The target is the UPF0122 protein DCZ30_01115 from Clostridia.

Target sequence: MEKNVQISMLCQIYGKLLTDKQFELIDDYYNNDLSLSEIAENNEITRQAVRDIIKKGEKKLFEYEKELKVMEKMLNQEKKLKNIIQDLENLKKNLSFNDNKKIDEIKIKLESLV

Starting minibinder: GLRQRIRRLEELLRFYKLFYNYSRAFADTIAENVGDPEGHAEYRFLEGQMETIAKRIAKIERKLRAARRAAQ

Predicted structure:
């Protein structure tokens, strides 16, 4: 998984645990496609100060994930649900029309979770 | 390049849909087990979170359509 995508995901999960400034600058850079120079201008600070604030926030996001593993658990659960959906599809090969209809109803419920 | 941007947007879209669906599942669980869900702070938080995520999904979907058209 690319770091930019990881930071966006972690920011959605843990952003409330960051300072307001850290969250704002990370969101601007990773989710709103602003450059470090644009962020620096908007906040009336140097580019280096922006970079330092973002790096500190990124470090906190990765530390929270190392301890709590919320993103890992969400992605693992998605993988398990997708595997169950595939197993249900595989069961349809030798079942009746009515059984296959019931399996499709169950699959729809599971698909709503992924 | 455009292909890398498309892949990043697709990964983000997958994640935000998953996070939306988790939030809805928790909100539905609360609604099934209480008489007045709107009176519960946890339910109102999840509704606000779902609204924010839905706006991000719509933004990502617009960016993804534009990137796919540019890559043709």
């Amino acid at each position: 998984m690319e770091k930019n995508v990881q930071i966006s995901m972690l920011c959605q999960i843990y952003g409330k645990l960051l300072t307001d400034k850290q969250f704002e600058l990370i969101d601007d850079y990773y989710n709103n496609d602003l450059s470090l120079s644009e962020i620096a201008e908007n906040n009336e600070i140097t580019r280096q100060a922006v970079r330092d604030i973002i790096k500190k926030g990124e470090k906190k996001l990765f530390e929270y994930e190392k301890e709590l593993k919320v993103m890992e658990k969400m992605l693992n659960q998605e993988k398990k649900l997708k595997n169950i959906i595939q197993d249900l599809e595989n069961l349809k090969k030798n079942l009746s029309f009515n059984d296959n209809k019931k399996i499709d109803e169950i699959k729809i419920k599971l698909e709503s979770l992924v | 390049g455009l292909r890398q941007r498309i892949r990043r947007l697709e990964e983000l879209l997958r994640f935000y849909k998953l996070f939306y669906n988790y939030s809805r599942a928790f909100a539905d669980t609360i609604a099934e087990n209480v008489g007045d869900p709107e009176g519960h702070a946890e339910y109102r938080f999840l509704e606000g979170q779902m609204e924010t995520i839905a706006k991000r999904i719509a933004k990502i979907e617009r960016k993804l359509r534009a990137a796919r058209r540019a890559a043709q």

Every structure and binding outcome described here was computed, and none was measured.

The first step was K59L, at a lysine on the binder's second helix that hydrogen-bonded to target Asn32. Computed binding stayed about level with the starting design, which remained the template. The leucine only grazed target Asn31 and Asn32, so the hydrogen bond seemed to be worth little in this setting.

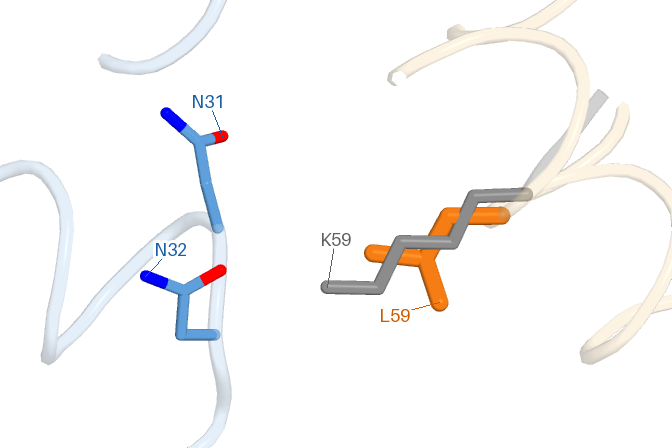
K59L beside target Asn31 and Asn32, with the old side chain in gray, the new one in orange and target residues in blue. Here and below, any dashes link polar atoms that lie close in one sampled model; the text follows the consensus of the predictions, so the two can differ.

Next came F15W with I53N. Binder Phe15, on the first helix, lay against target Met9, Gln12 and Ile13, while Ile53, on the second, just reached Gln12. The pair ranked far lower and was dropped. The model could not place this binder reliably. Tryptophan may have been too bulky for the site, but its effect could not be separated from the asparagine's.

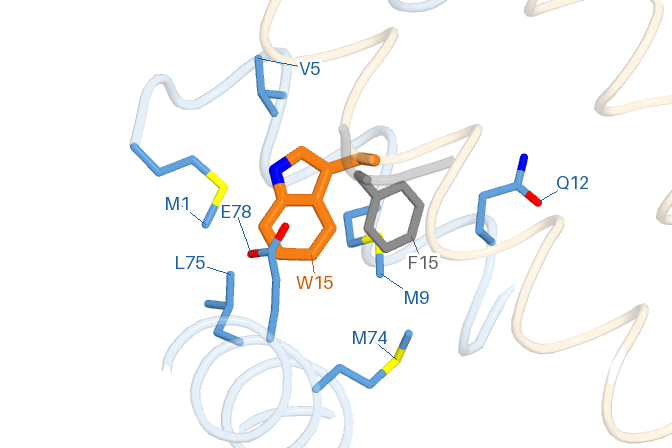
F15W among target residues including Met9, Gln12 and Met74.

R8H replaced a first-helix arginine that rested on target Glu2 and Val5 and formed a salt bridge with the glutamate. The ranking hardly moved, and the template stayed. Histidine touched both residues without the salt bridge, suggesting that this charge pair was dispensable.

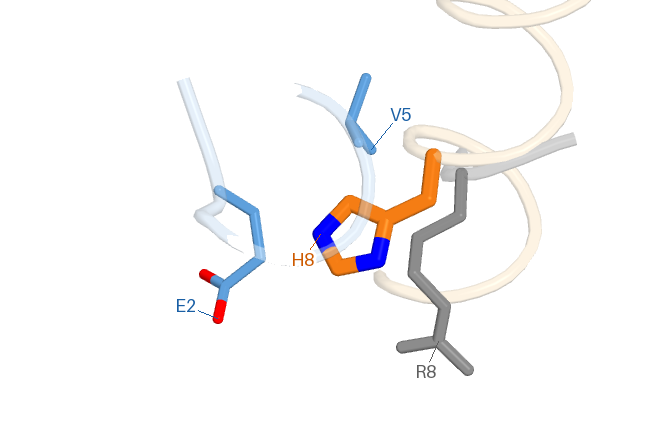
R8H next to target Glu2 and Val5.

The following step swapped the same arginine for lysine, R8K, and added L18N at a first-helix leucine that leaned on target Met74 and Glu78. By the model, this variant was less likely to bind, and it had no dependable bound structure. Since position 8 had tolerated histidine, the likelier cause was putting a short polar amide where leucine had covered a methionine.

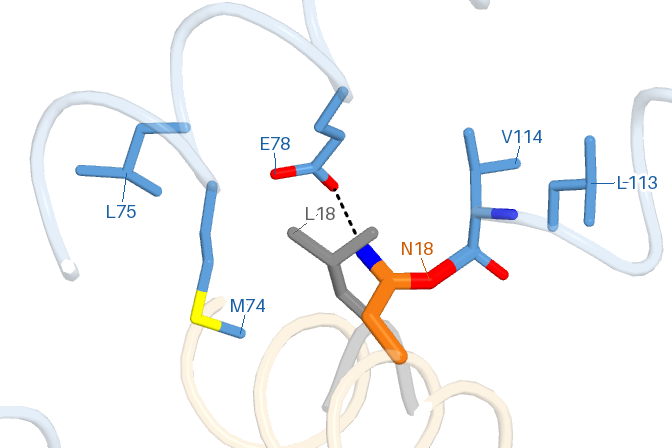
L18N with nearby target residues including Met74, Leu75 and Glu78.

F15D was then paired with K59L, changing the binder's ring on target Met9, Gln12 and Ile13 along with its link to Asn32. Computed binding fell steeply, and no trustworthy pose emerged. K59L alone had made little difference, which pointed to the aspartate: a carboxylate is costly to strip of water and press against a largely hydrophobic patch.

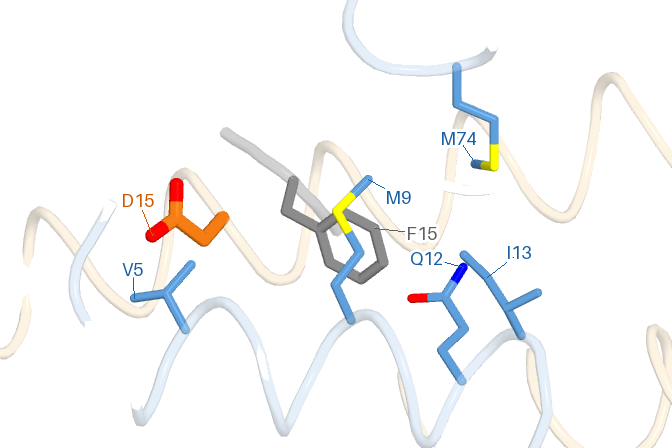
F15D near target Val5, Met9, Gln12, Ile13 and Met74.

F15L on its own offered that same target patch a smaller, aliphatic side chain in place of the ring. It ranked far below the template, again without a reliable placement. Hydrophobic character alone was apparently not enough, and in this background the binder seemed to depend on the reach or flat shape of Phe15.

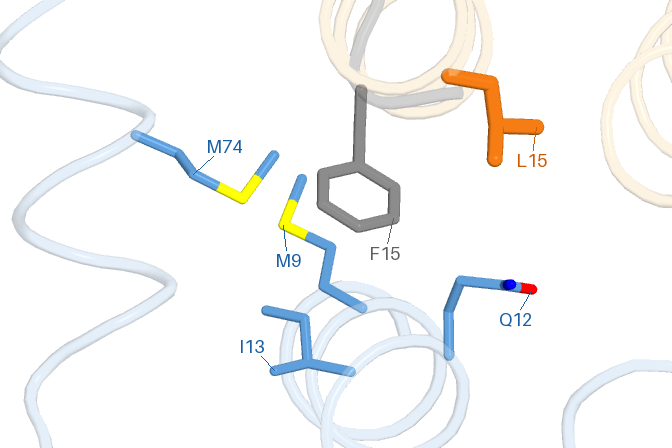
F15L laid onto the earlier design's pose, with target Met9, Gln12, Ile13 and Met74.

Farther along the first helix, Y22K replaced a tyrosine lying on target Met74. The variant was about as likely to bind, by the model, and was not adopted. Lysine kept the Met74 contact and hydrogen-bonded to target Gln77, so its long carbon chain and polar tip probably made a fair substitute for the ring.

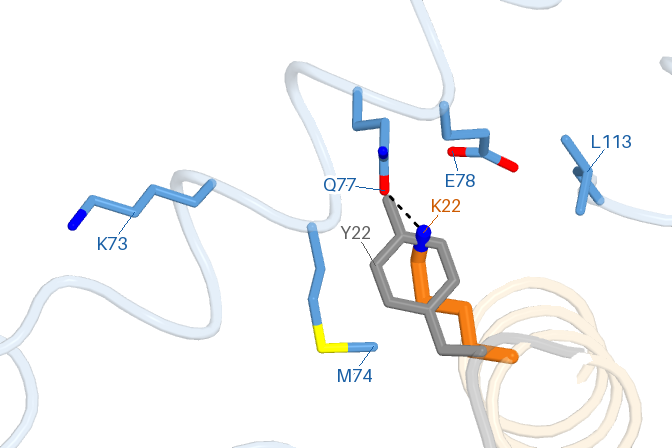
Y22K with target residues including Met74 and Gln77.

R8S and I53A shortened two binder side chains at once, the arginine on target Glu2 and Val5 and the isoleucine at the edge of Gln12. Computed binding went up, and this became the template. Ser8 only brushed its old partners, and Ala53 had no consistent target contact. The contacts did not explain the gain, though less crowding near target Gln12 was one possibility.

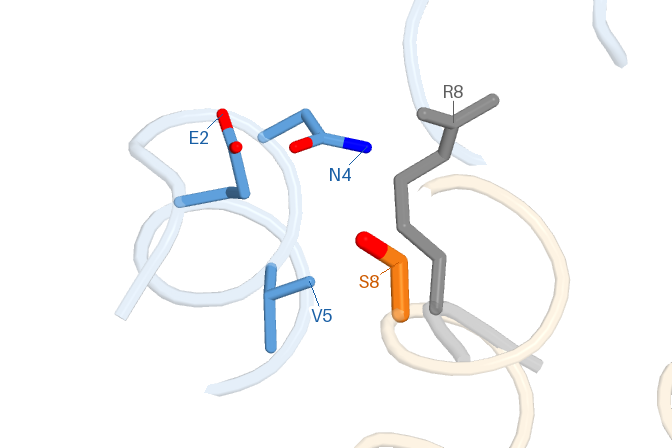
R8S near target Glu2, Asn4 and Val5.

On that template, L12F enlarged a first-helix leucine that sat against target Val5. The model made it far less likely to bind. The ring spread across target Asn4, Val5 and Ser8, and small contacts appeared elsewhere, but binder Tyr16 lost its hydrogen bond to the backbone of target Ser8. The extra bulk may have disturbed how the helices seated, even while touching more of the target.

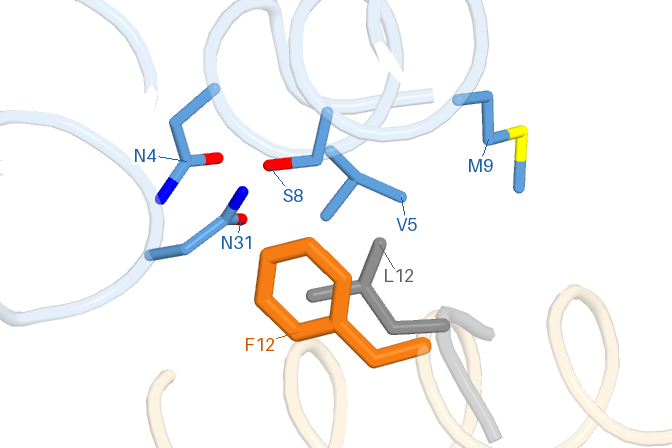
L12F against target Asn4, Val5 and Ser8.

Q4Y, F19M and N21S came together, all on the first helix. Binder Gln4 had hydrogen-bonded to target Glu2, Phe19 had contacted Gln12 and Met74, and Asn21 had touched Leu113 while bonding to the backbone of Val114. The combination ranked lower and was set aside. Tyr4 and Met19 kept the same partners, whereas Ser21 scarcely reached the target's C-terminal end. Losing that attachment, or trading a rigid ring for a flexible chain, could have been responsible.

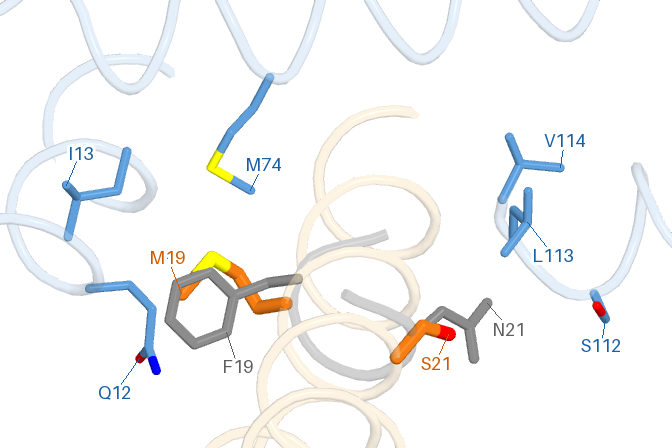
F19M and N21S with target Gln12, Ile13, Met74 and Ser112 through Val114.

Another step combined S8R with L12F, restoring arginine where serine skimmed target Glu2 and Val5, and again replacing the leucine on Val5. Computed binding dropped sharply. Arg8 touched Glu2 without a salt bridge, Phe12 covered target Asn4, Val5 and Ser8, and binder Gln4 and Phe15 came away from Glu2 and Ile13, respectively. Given its effect alone, the phenylalanine was the probable cause, and arginine did not rescue it.

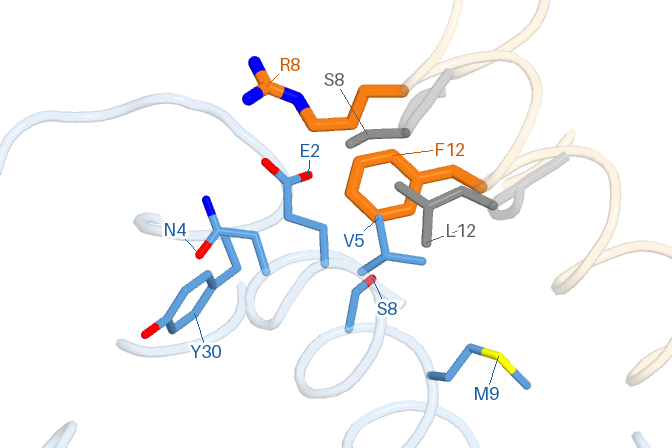
L12F and S8R near target Glu2, Asn4, Val5 and Ser8.

R56N changed a second-helix arginine that formed a salt bridge with target Asp27. This variant ranked far higher and took over as the template. Asn56 hydrogen-bonded to target Gln12 instead. Binder Leu12 also gained contact with target Ser8, and Leu18 with Val114, although Tyr16 gave up its backbone hydrogen bond. A short amide suits a glutamine partner and may have let both helices settle better than the long arginine allowed.

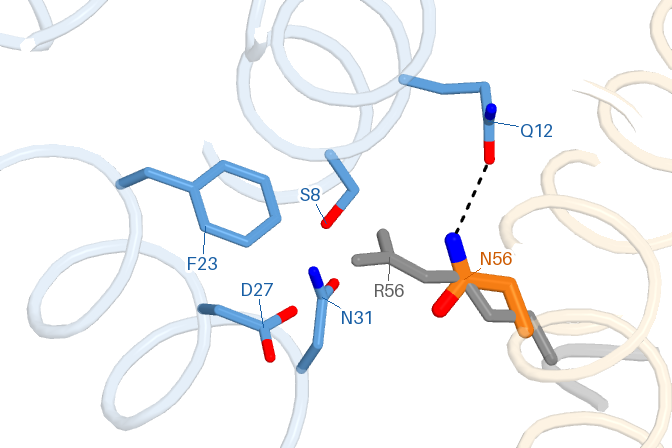
R56N with target residues including Gln12, Asp27 and Asn31.

F19Y added a hydroxyl to the binder ring that now rested on target Gln12, Ile13 and Met74. The result was more likely to bind, by the model, and was carried forward. Tyrosine kept those contacts, and binder Gln49 gained a hydrogen bond to the backbone of target Gln12. The hydroxyl showed no bond of its own to the target, so the benefit may have been indirect.

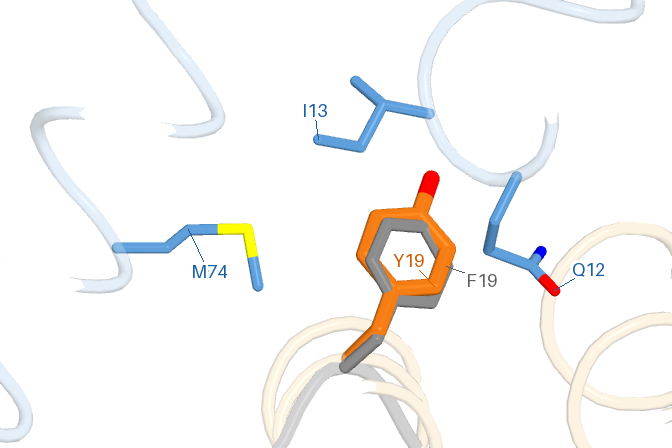
F19Y against target Gln12, Ile13 and Met74.

A53L put a larger side chain where the binder's alanine lightly touched target Gln12. Computed binding went down a long way, so alanine stayed. Leu53 pressed on Gln12, while binder Phe15 lost that residue and Leu12 lost target Val5. Bulk here seemed to shift the first helix, which fit the idea that I53A had helped earlier by making room.

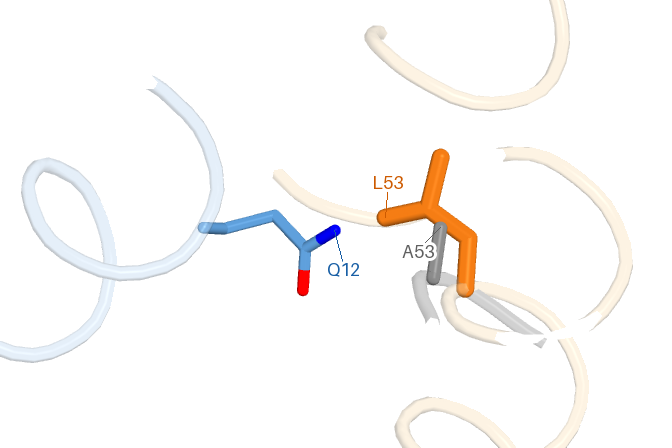
A53L beside target Gln12.

F15V returned to the binder phenylalanine on target Met9, Gln12 and Ile13. It ranked about even with the template, which was retained. Valine reached only Met9, and contacts shifted elsewhere, with binder Tyr16 now hydrogen-bonding to target Ser8. Shrinking this residue had been very costly in the starting design, so the mutations accepted since then had probably reduced the dependence on its ring.

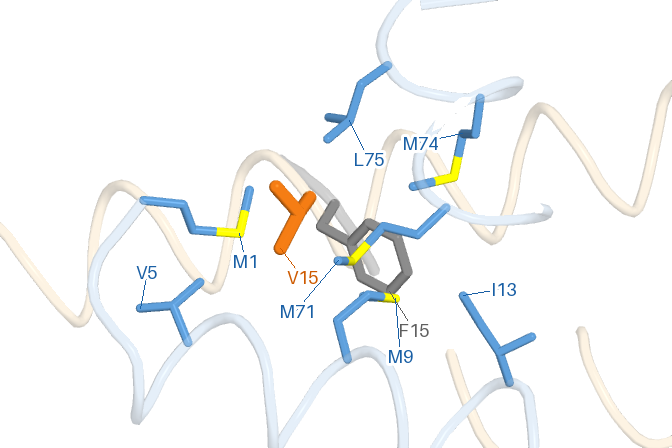
F15V among target residues including Met1, Met9 and Ile13.

F15L, Y16H and K59R were then tried together. Besides the Phe15 patch, these involved binder Tyr16, lying on target Gln12, and Lys59, now paired with target Asp27 as well as Asn32. Computed binding rose, and all three entered the template. Leu15 met target Met1 and Met9, His16 lay on Met9 and Gln12, and Arg59 kept the lysine's interactions while adding contact with Asn31. Binder Tyr19 also reached Met9. Better enclosure of that methionine was a plausible reason, though no single mutation could be credited.

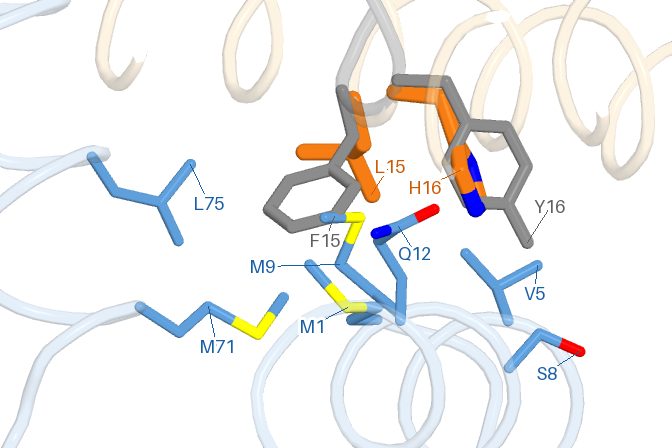
F15L and Y16H around target Met1, Met9 and Gln12.

Q49N removed one methylene from a second-helix glutamine that hydrogen-bonded to the backbone of target Gln12 and Ile13. The variant ranked lower and was not kept. Asn49 made only glancing contact with target Gln12 and Lys16, so the same amide on a shorter stalk apparently could not span the gap.

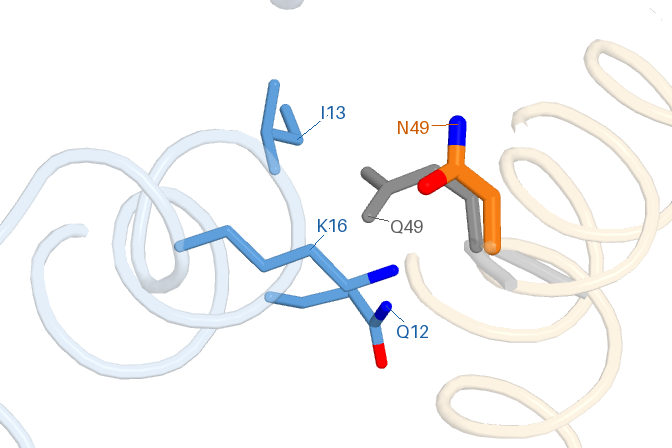
Q49N near target Gln12, Ile13 and Lys16.

R5D and K63M altered a basic residue on each binder helix. Both had formed salt bridges with target Asp33, and Lys63 also bonded to the backbone of Asn31. By the model, the pair was less likely to bind. Asp5 had no lasting target contact, Met63 only skimmed Asn31, and binder Arg59 lost its links to Asp27 and Asn32. Removing positive charge beside this acidic stretch probably hurt, though each mutation's share was unclear.

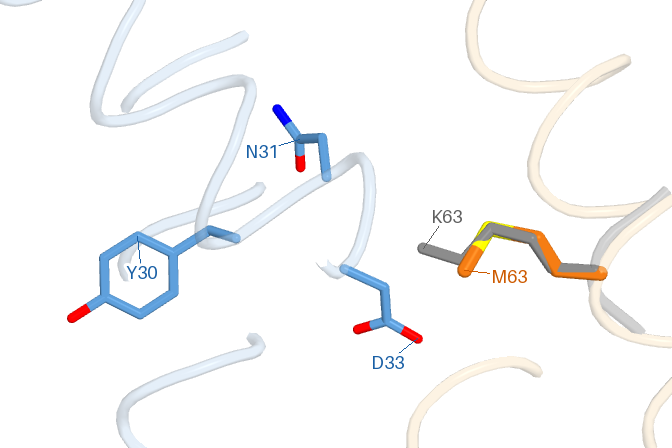
K63M beside target Tyr30, Asn31 and Asp33.

The best design overall carried R8S, F15L, Y16H, F19Y, I53A, R56N and K59R. It ranked far higher than the start, and its interface was predicted with confidence.

Final sequence: GLRQRIRSLEELLRLHKLYYNYSRAFADTIAENVGDPEGHAEYRFLEGQMETAAKNIARIERKLRAARRAAQ

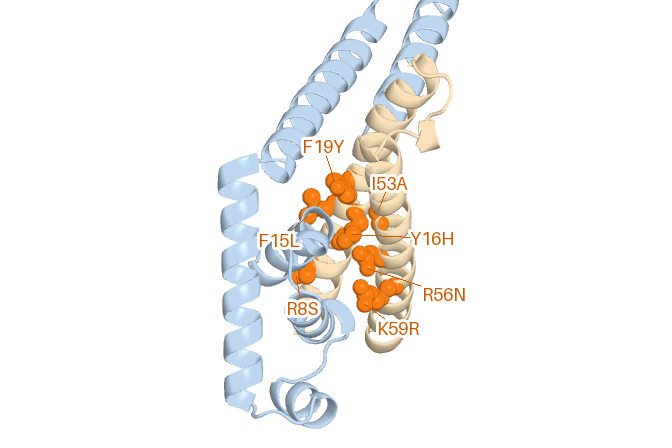
The whole final complex, with the target in pale blue, the binder in pale orange and side chains that differ from the start as orange spheres.

For this target, the predictions favored a first helix that covered the methionine-rich surface with well-fitted side chains: leucine at binder position 12 against target Val5 and Ser8, Leu15 and His16 around Met9, Leu18 on Met74, and Tyr19 spanning Met9, Gln12, Ile13 and Met74. Position 15 was hydrophobic in every favored design, but side chains smaller than phenylalanine were tolerated only after other parts of the interface had changed. Binder positions 8 and 22 were more forgiving.

On the second helix, the predictions favored polar groups of suitable length around target Gln12, with glutamine at binder position 49, asparagine at 56 and a small alanine at 53 between them. They also favored positive residues at binder positions 5, 59 and 63, facing target Asp27 and Asp33. The clearest things to avoid were phenylalanine at 12, leucine at 53, arginine at 56 and a shortened amide at 49. Tryptophan or aspartate at 15 and asparagine at 18 also looked unfavorable, though they were seen only alongside other mutations.